The target is the large ribosomal subunit protein bL12 C-terminal domain-containing protein from Streptomycetaceae, and the binder is a nanobody. Residues are numbered sequentially along each chain as shown, not by an antibody scheme.

Target sequence: MPEQFLLICDEIPQDIVLLDVGPRPLEVAKALRALVGVGLWRAKQIVTQMPPVRLAEGVGDDVTATWVGPLCDAGAVIELRTRWRYRPGQGPLPVG

Starting nanobody: QVQLVQSGGGLVQAGGSLRLSCAASVRISSLGNMGWYRQAPGKQRELVADIGLSGYTAYADSGKGRFTISRDNAKNTVYLQMNRLKPEDTAVYYCHAYAYSRRFRRAWGQGTQVTVSS

Nothing here was measured: the structures are models, and each mutation's effect on binding was predicted by scoring those modelled interfaces.

### Asn33Glu with Tyr98Phe

This variant underperformed the starting design in silico, so the start remained the parent. In CDR1, the Asn33 side chain hydrogen-bonded to the backbone of target Leu80 and rested against that residue. In CDR3, Tyr98 hydrogen-bonded to target Gln14 and also touched Leu80. Phe98 has no hydroxyl with which to keep the Gln14 bond, and Glu33 brings a negative charge. Either could have hurt, but the variant's pose was too uncertain to show which.

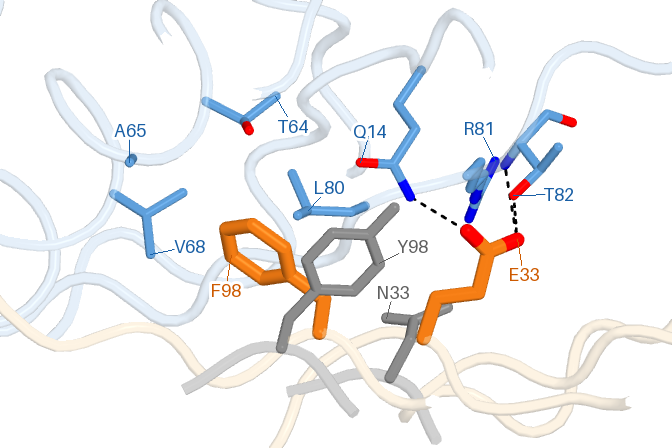
Close-up of Asn33Glu and Tyr98Phe near target Gln14, Leu80 and Thr82, with the old side chains in gray, the new ones in orange and the target's residues in blue. Each close-up shows one of several predicted models, with close polar atoms joined by dashes; the text goes by what most predictions agree on, which may be fewer bonds.

### Asp50Arg with Tyr100Phe

The predicted effect was negative, and the parent stayed as it was. Asp50, in CDR2, hydrogen-bonded to target Thr82, while Tyr100, in CDR3, lay against target Val68, Ile78 and Leu80. Arg50 reverses a charge and Phe100 loses a hydroxyl. The charge reversal looks like the harsher change, though that is only an inference: the model gave no reliable contacts for either new residue.

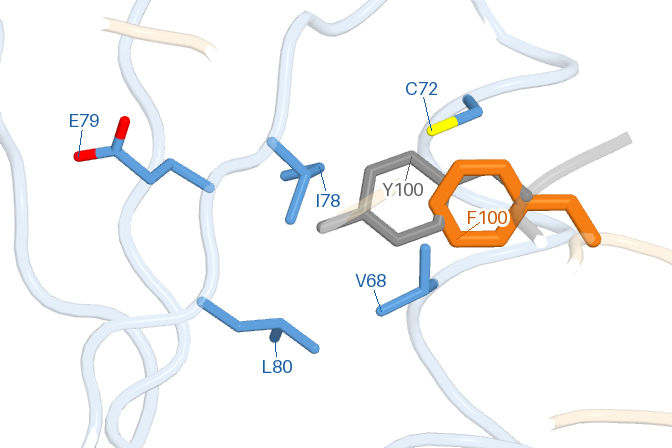
Close-up of Tyr100Phe, laid onto the earlier design's pose, with target Val68, Ile78 and Leu80.

### Tyr59Gln with Tyr100Ile

This one came out level with the parent in silico and was not carried forward. Tyr59, in CDR2, had only a marginal contact with target Trp84; Gln59 formed a hydrogen bond to Trp84 through its own backbone. In CDR3, Ile100 kept Val68 but lost Ile78 and Leu80, perhaps because it is smaller than tyrosine. The binder also shifted on the target. A gain at one position may have offset a loss at the other, but the pair can't be separated.

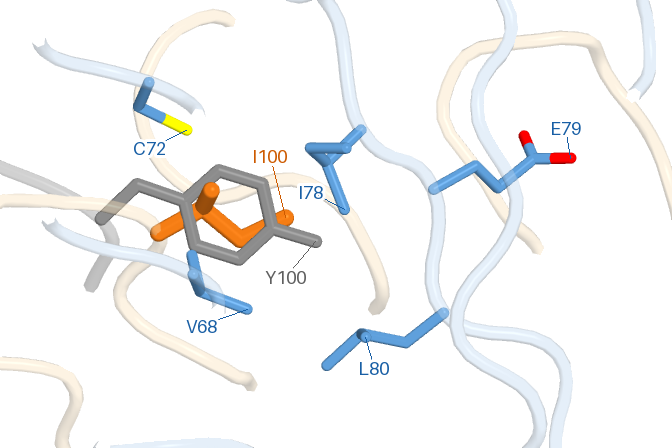
Close-up of Tyr100Ile with target Val68, Ile78 and Leu80.

### Ser54Gly with Tyr98Lys

This variant outperformed the parent in silico and replaced it. Lys98 kept the hydrogen bond to target Gln14 and the contact with Leu80, then added a hydrogen bond to Thr64 and a salt bridge to Asp61. A positive side chain plausibly suits that acidic residue. In CDR2, Gly54 gave up the serine side chain's hydrogen bond to target Glu79 but kept the one from its backbone. As the pose shifted, the backbones of Gly55 and Tyr56 also bonded to Glu79, while Leu53's backbone bond was lost. The gain belongs to the pair, not to lysine alone.

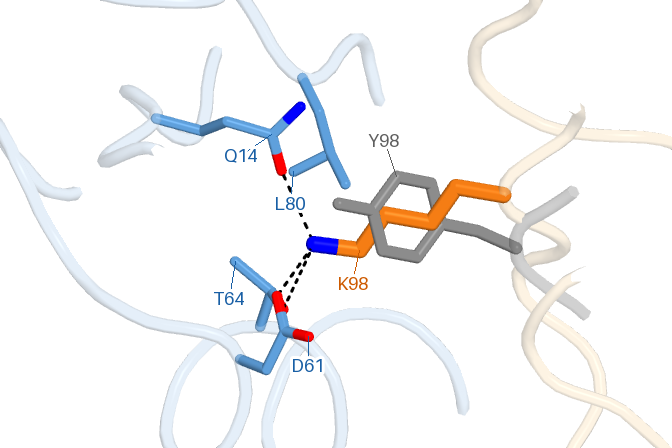
Close-up of Tyr98Lys with target Gln14, Asp61, Thr64 and Leu80.

### Gly32Leu with Arg106Tyr

The predicted effect was strongly positive, and both mutations were carried forward. Gly32, in CDR1, had no steady contact with the target. Leu32 reached target Val68, Ile78 and Leu80, and its backbone paired with that of Leu80. A greasy side chain plausibly suits this greasy patch. In CDR3, Tyr106 lost arginine's salt bridge to target Asp61 and made only slight contact there. The pose moved too: Tyr100 now touched target Gly69 and hydrogen-bonded to Asp73, and Leu53 regained its backbone bond to Glu79. The mutations were not tested apart.

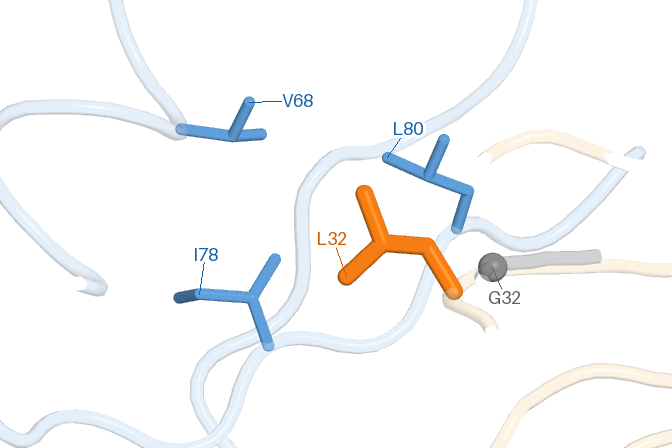
Close-up of Gly32Leu with target Val68, Ile78 and Leu80.

### Tyr56Leu with Phe104Trp

This variant underperformed the parent by a wide margin in silico and was dropped. Leu56, in CDR2, still touched target Arg81, but the backbone hydrogen bond from this position to Glu79 disappeared. In CDR3, Trp104 kept Thr64, Ala65 and Val68, swapping Asp61 for Leu80. Tryptophan's extra bulk may have fitted poorly, yet most contacts survived, so they don't fully explain so large a drop.

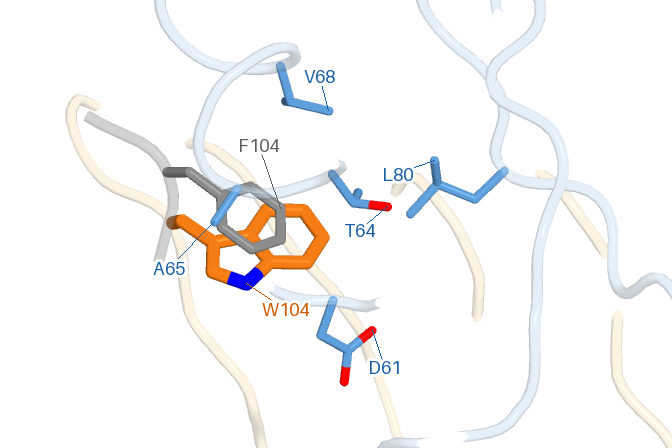
Close-up of Phe104Trp with target Asp61, Thr64, Ala65, Val68 and Leu80.

### Tyr56Phe with Ala58Pro

In silico this fell short of the parent, which was kept. Phe56 retained both the contact with target Arg81 and the backbone bond to Glu79, so removing the hydroxyl changed little that is visible. Pro58, also in CDR2, touched Trp84 as well as Thr82. Elsewhere, Leu53 lost its backbone bond to Glu79 and Lys98 its contact with Leu80. Proline's rigidity may have disturbed the loop, but that remains a guess.

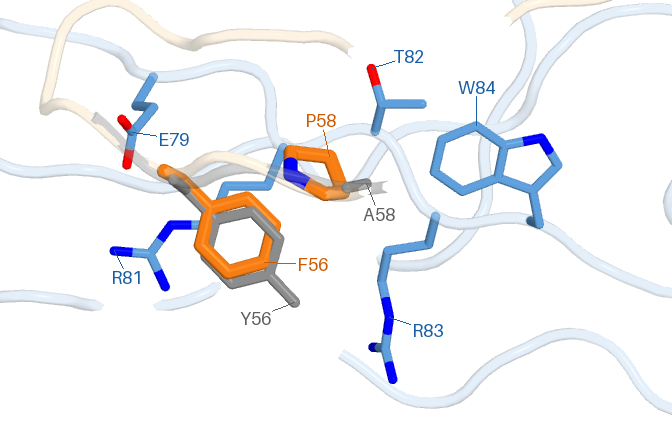
Close-up of Tyr56Phe and Ala58Pro with target Glu79, Arg81, Thr82 and Trp84.

### Leu53Tyr with Tyr100Gln

The predicted effect was strongly negative, leaving the parent in place. Tyr53, in CDR2, kept leucine's contacts with target Val77 and Glu79, including the backbone bond. The visible damage was in CDR3: Tyr100 had touched Val68, Gly69, Cys72 and Asp73 and hydrogen-bonded to Asp73, whereas Gln100 kept only Cys72. Losing the aromatic ring is a plausible cause, although Leu53Tyr may have contributed.

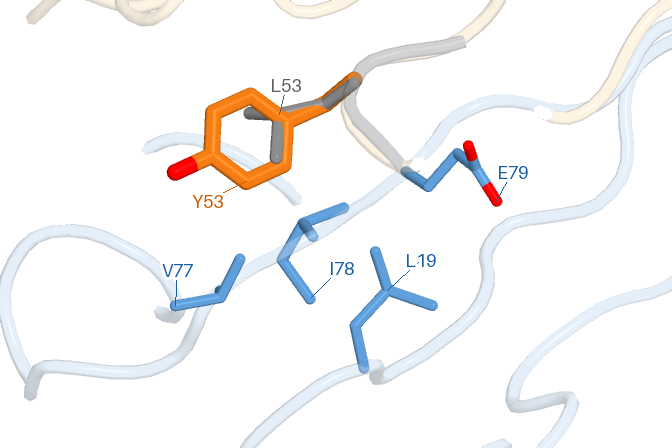
Close-up of Leu53Tyr with target Leu19, Val77, Ile78 and Glu79.

### Tyr56Phe with Tyr100Ile

Here the variant underperformed by a large margin in silico, and the parent was unchanged. Phe56 again kept its contacts with target Glu79 and Arg81. Ile100 held on to Cys72 alone, losing the hydrogen bond to Asp73, which a purely hydrocarbon side chain cannot make. The same isoleucine had looked neutral beside Tyr59Gln, but in an earlier parent where Tyr100 made different contacts. The evidence leans towards position 100 as the main problem without isolating it.

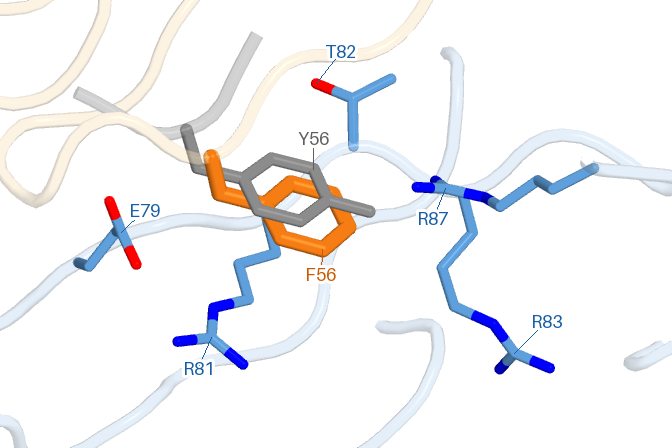
Close-up of Tyr56Phe with target Glu79, Arg81 and Thr82.

### Leu32Val with Tyr56His

This variant did worse than the parent in silico and went no further. Val32 still reached target Ile78 and Leu80 and kept the backbone pairing with Leu80, but lost Val68, as might be expected of a shorter side chain. His56 preserved the contacts with Glu79 and Arg81. Phe104 also lost Thr64. The trimmed leucine is the clearer suspect, not a proven one.

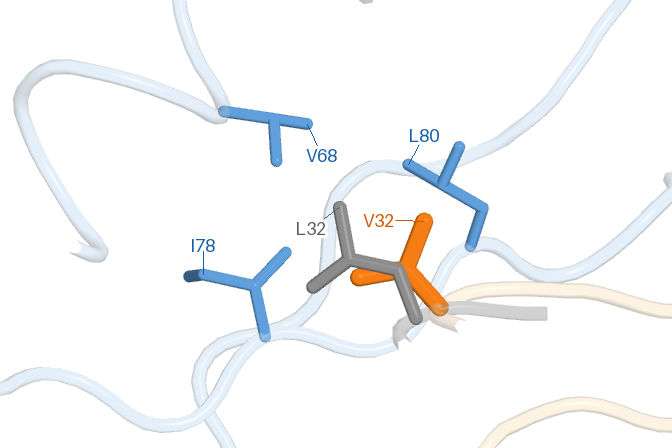
Close-up of Leu32Val with target Val68, Ile78 and Leu80.

### Leu32Gly with Leu53Phe

The predicted effect was strongly negative, so the parent held. Gly32 has no side chain to fill the patch formed by target Val68, Ile78 and Leu80, and the backbone pairing with Leu80 vanished too. Phe53 made only slight contact with Glu79, without leucine's backbone bond. The binder shifted, and Tyr100 lost Asp73. Both mutations removed contacts, so the blame is shared.

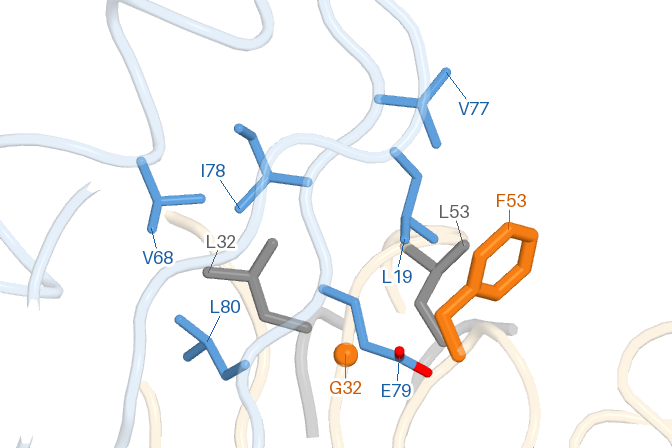
Close-up of Leu32Gly and Leu53Phe with target Val68, Val77, Glu79 and Leu80.

### Asp50Gln with Tyr100Phe

This pair was far weaker than the parent in silico and was rejected. Asp50 had been hydrogen-bonding to target Thr82, and Tyr100 to Asp73. Gln50 is polar but uncharged; Phe100 keeps the ring without the hydroxyl, so it can't replace the Asp73 bond. That loss may matter, but with no trustworthy pose for the variant, its contacts can't settle the question.

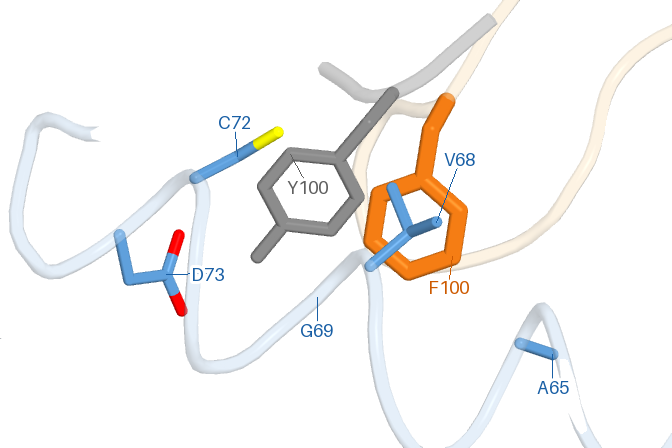
Close-up of Tyr100Phe with target Val68, Gly69, Cys72 and Asp73.

### Leu53Lys with Tyr100Asp

In silico the variant lost heavily to the parent, which stayed. Lys53 made only faint contact with target Val77, Ile78 and Glu79 and lost the backbone bond. Asp100 kept little more than a brush with Val68. A negative side chain near target Asp73 would be expected to be repelled, which fits the result, but the pose shifted and both positions suffered.

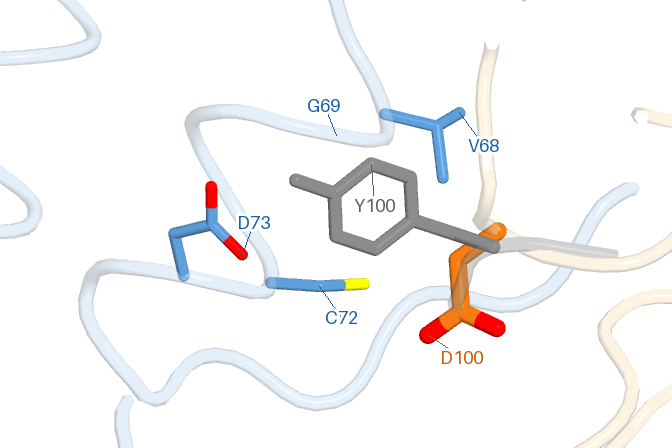
Close-up of Tyr100Asp with target Val68, Gly69, Cys72 and Asp73.

### Leu32Ile with Gly52Asn

The variant underperformed badly in silico, and the parent was retained. Leu32 filled the Val68, Ile78 and Leu80 patch, while Gly52, in CDR2, sat close to target Glu79 and Leu80 with little real contact. Asn52 adds a side chain where there was none, so crowding is possible. No dependable pose emerged to test that idea.

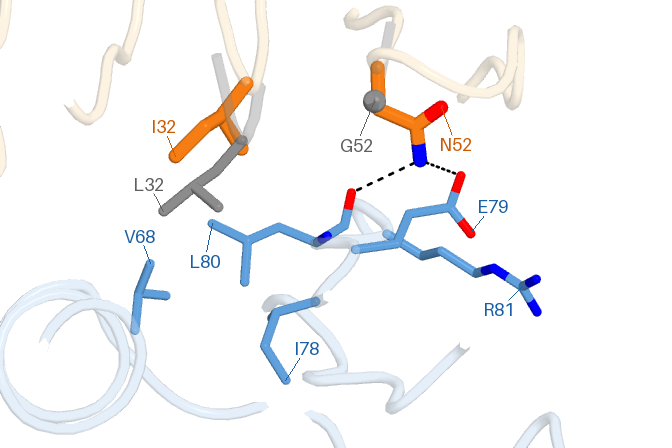
Close-up of Leu32Ile and Gly52Asn with target Val68, Ile78, Glu79 and Leu80.

### Asn33Met with Lys98Asn

The predicted effect was strongly negative, with nothing carried forward. Met33 cannot reproduce the asparagine side chain's hydrogen bond to the backbone of target Leu80. Asn98 has no charge with which to hold Lys98's salt bridge to Asp61. Either loss could weaken the modelled interface, but the new pose was too unsure to divide the effect.

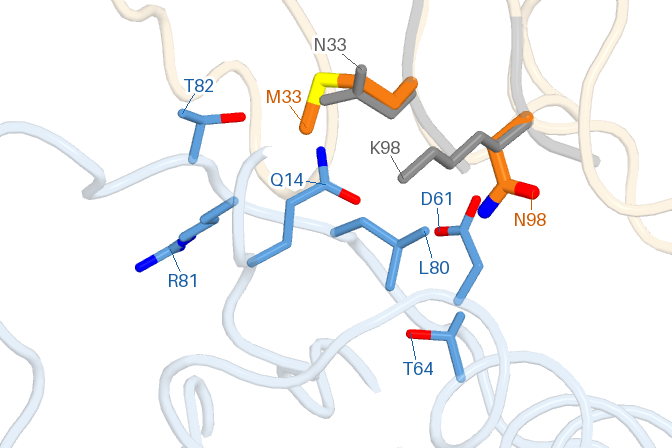
Close-up of Asn33Met and Lys98Asn, laid onto the earlier design's pose, with target Gln14, Asp61 and Leu80.

### Leu32Ile with Tyr59Ile

This was another underperformer in silico, though not a drastic one, and the parent stood. Ile32 still touched target Val68, Ile78 and Leu80, and added Glu79, but the backbone pairing with Leu80 was gone. Ile59 kept the same marginal contact with Trp84 as tyrosine. The lost pairing may explain the drop; greasiness alone evidently didn't preserve the parent's performance.

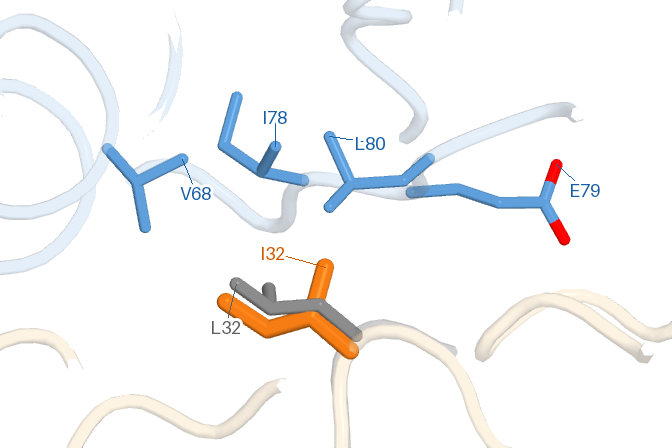
Close-up of Leu32Ile with target Val68, Ile78, Glu79 and Leu80.

### Gly54Ser with Tyr100His

The variant was much worse than the parent in silico and was discarded. Ser54 restored a side-chain hydrogen bond to target Glu79, yet the backbone bonds from Gly55 and Tyr56 to Glu79 were lost. His100 kept only Cys72 from tyrosine's set of contacts. Histidine's smaller ring may not fill the same space, but the changes in CDR2 could also have contributed.

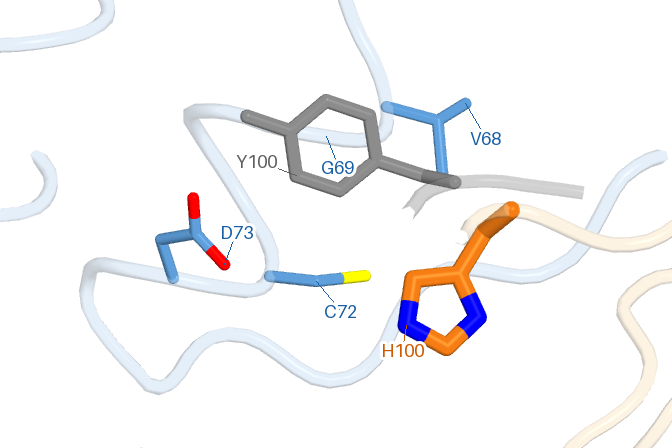
Close-up of Tyr100His with target Val68, Gly69, Cys72 and Asp73.

### Tyr59Gly with Tyr100His

The predicted effect was again strongly negative, and the parent was kept. Gly59 gave up an already marginal contact with target Trp84, while His100 once more retained only Cys72. The pose shifted, costing Leu53's backbone bond to Glu79 and Lys98's contact with Leu80. With histidine at 100 in two poor variants with different partners, suspicion falls mainly there.

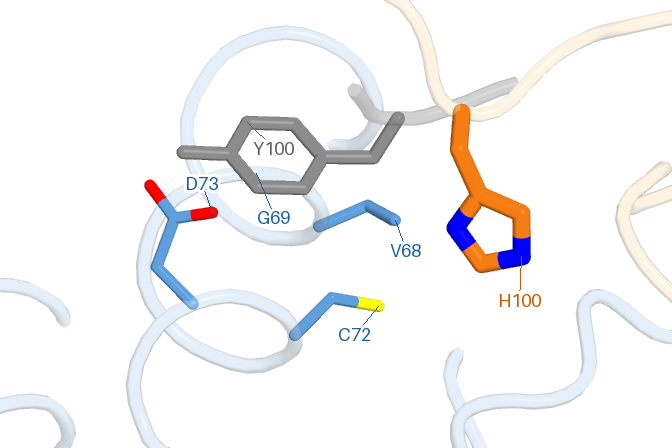
Close-up of Tyr100His with target Val68, Gly69, Cys72 and Asp73.

### Ala58Ser with Tyr106Arg

This variant outperformed the parent in silico and took its place. In CDR2, Ser58 exchanged alanine's contact with target Thr82 for a hydrogen bond and contact with Trp84. In CDR3, Arg106 regained the salt bridge to Asp61 and added a side-chain hydrogen bond to the backbone of Asp10. A positive charge plausibly suits this acidic corner. Both positions gained contacts, so the credit stays shared.

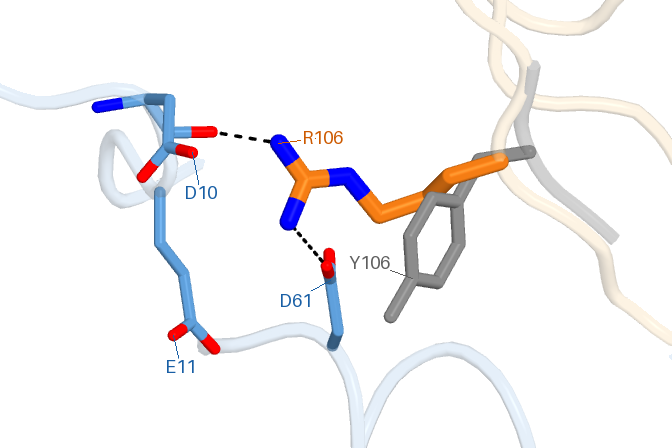
Close-up of Tyr106Arg with target Asp10, Glu11 and Asp61, the old binder laid onto the new pose.

### The resulting design

The last parent is the best design overall, and is predicted to be far better than the start. It differs by Gly32Leu, Ser54Gly, Ala58Ser and Tyr98Lys; Arg106 is back to its original identity.

Final nanobody: QVQLVQSGGGLVQAGGSLRLSCAASVRISSLLNMGWYRQAPGKQRELVADIGLGGYTSYADSGKGRFTISRDNAKNTVYLQMNRLKPEDTAVYYCHAKAYSRRFRRAWGQGTQVTVSS

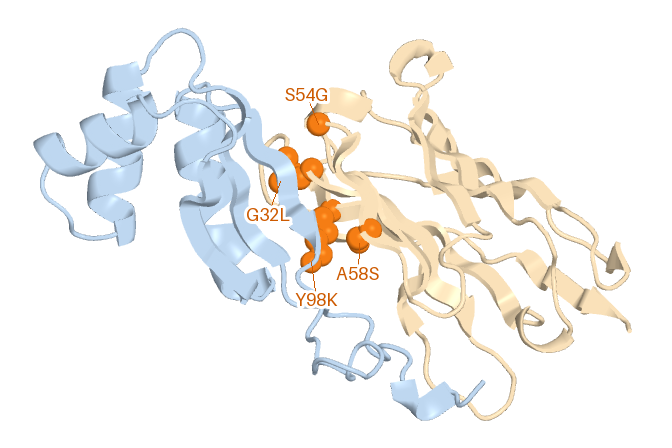
The whole final complex, with the target in pale blue, the binder in pale orange and the side chains that differ from the start as orange spheres.

### What this target wants from a binder

The predictions favor a greasy CDR1 residue at 32, facing target Val68, Ile78 and Leu80. Leucine did best there; valine, isoleucine and glycine all appeared in losing pairs. Beside it, Asn33 is worth keeping for its bond to the Leu80 backbone, since neither glutamate nor methionine helped.

In CDR3, Tyr100 offers both an aromatic ring and a hydrogen bond to target Asp73. In the later parent, every replacement tried came with a large predicted loss, always alongside another mutation. Positive side chains at 98 and 106 suit target Asp61. Lysine at 98 has the steadier support; at 106, tyrosine arrived in one improved pair and arginine in another. Phe104 should probably stay, as its only replacement, tryptophan, fared badly in a pair.

In CDR2, the backbone bonds to target Glu79 deserve protection. Leu53 was never improved on by tyrosine, phenylalanine or lysine, and Gly54 looks preferable to serine, though neither was tested alone. Asp50 is best left to bond with Thr82, and a small polar serine at 58 can reach Trp84, where proline did not help. Position 59 looks more tolerant, but its evidence is thin.

The things to avoid are negative charge near Asp73, loss of positive charge near Asp61, and trimming the greasy contact at 32.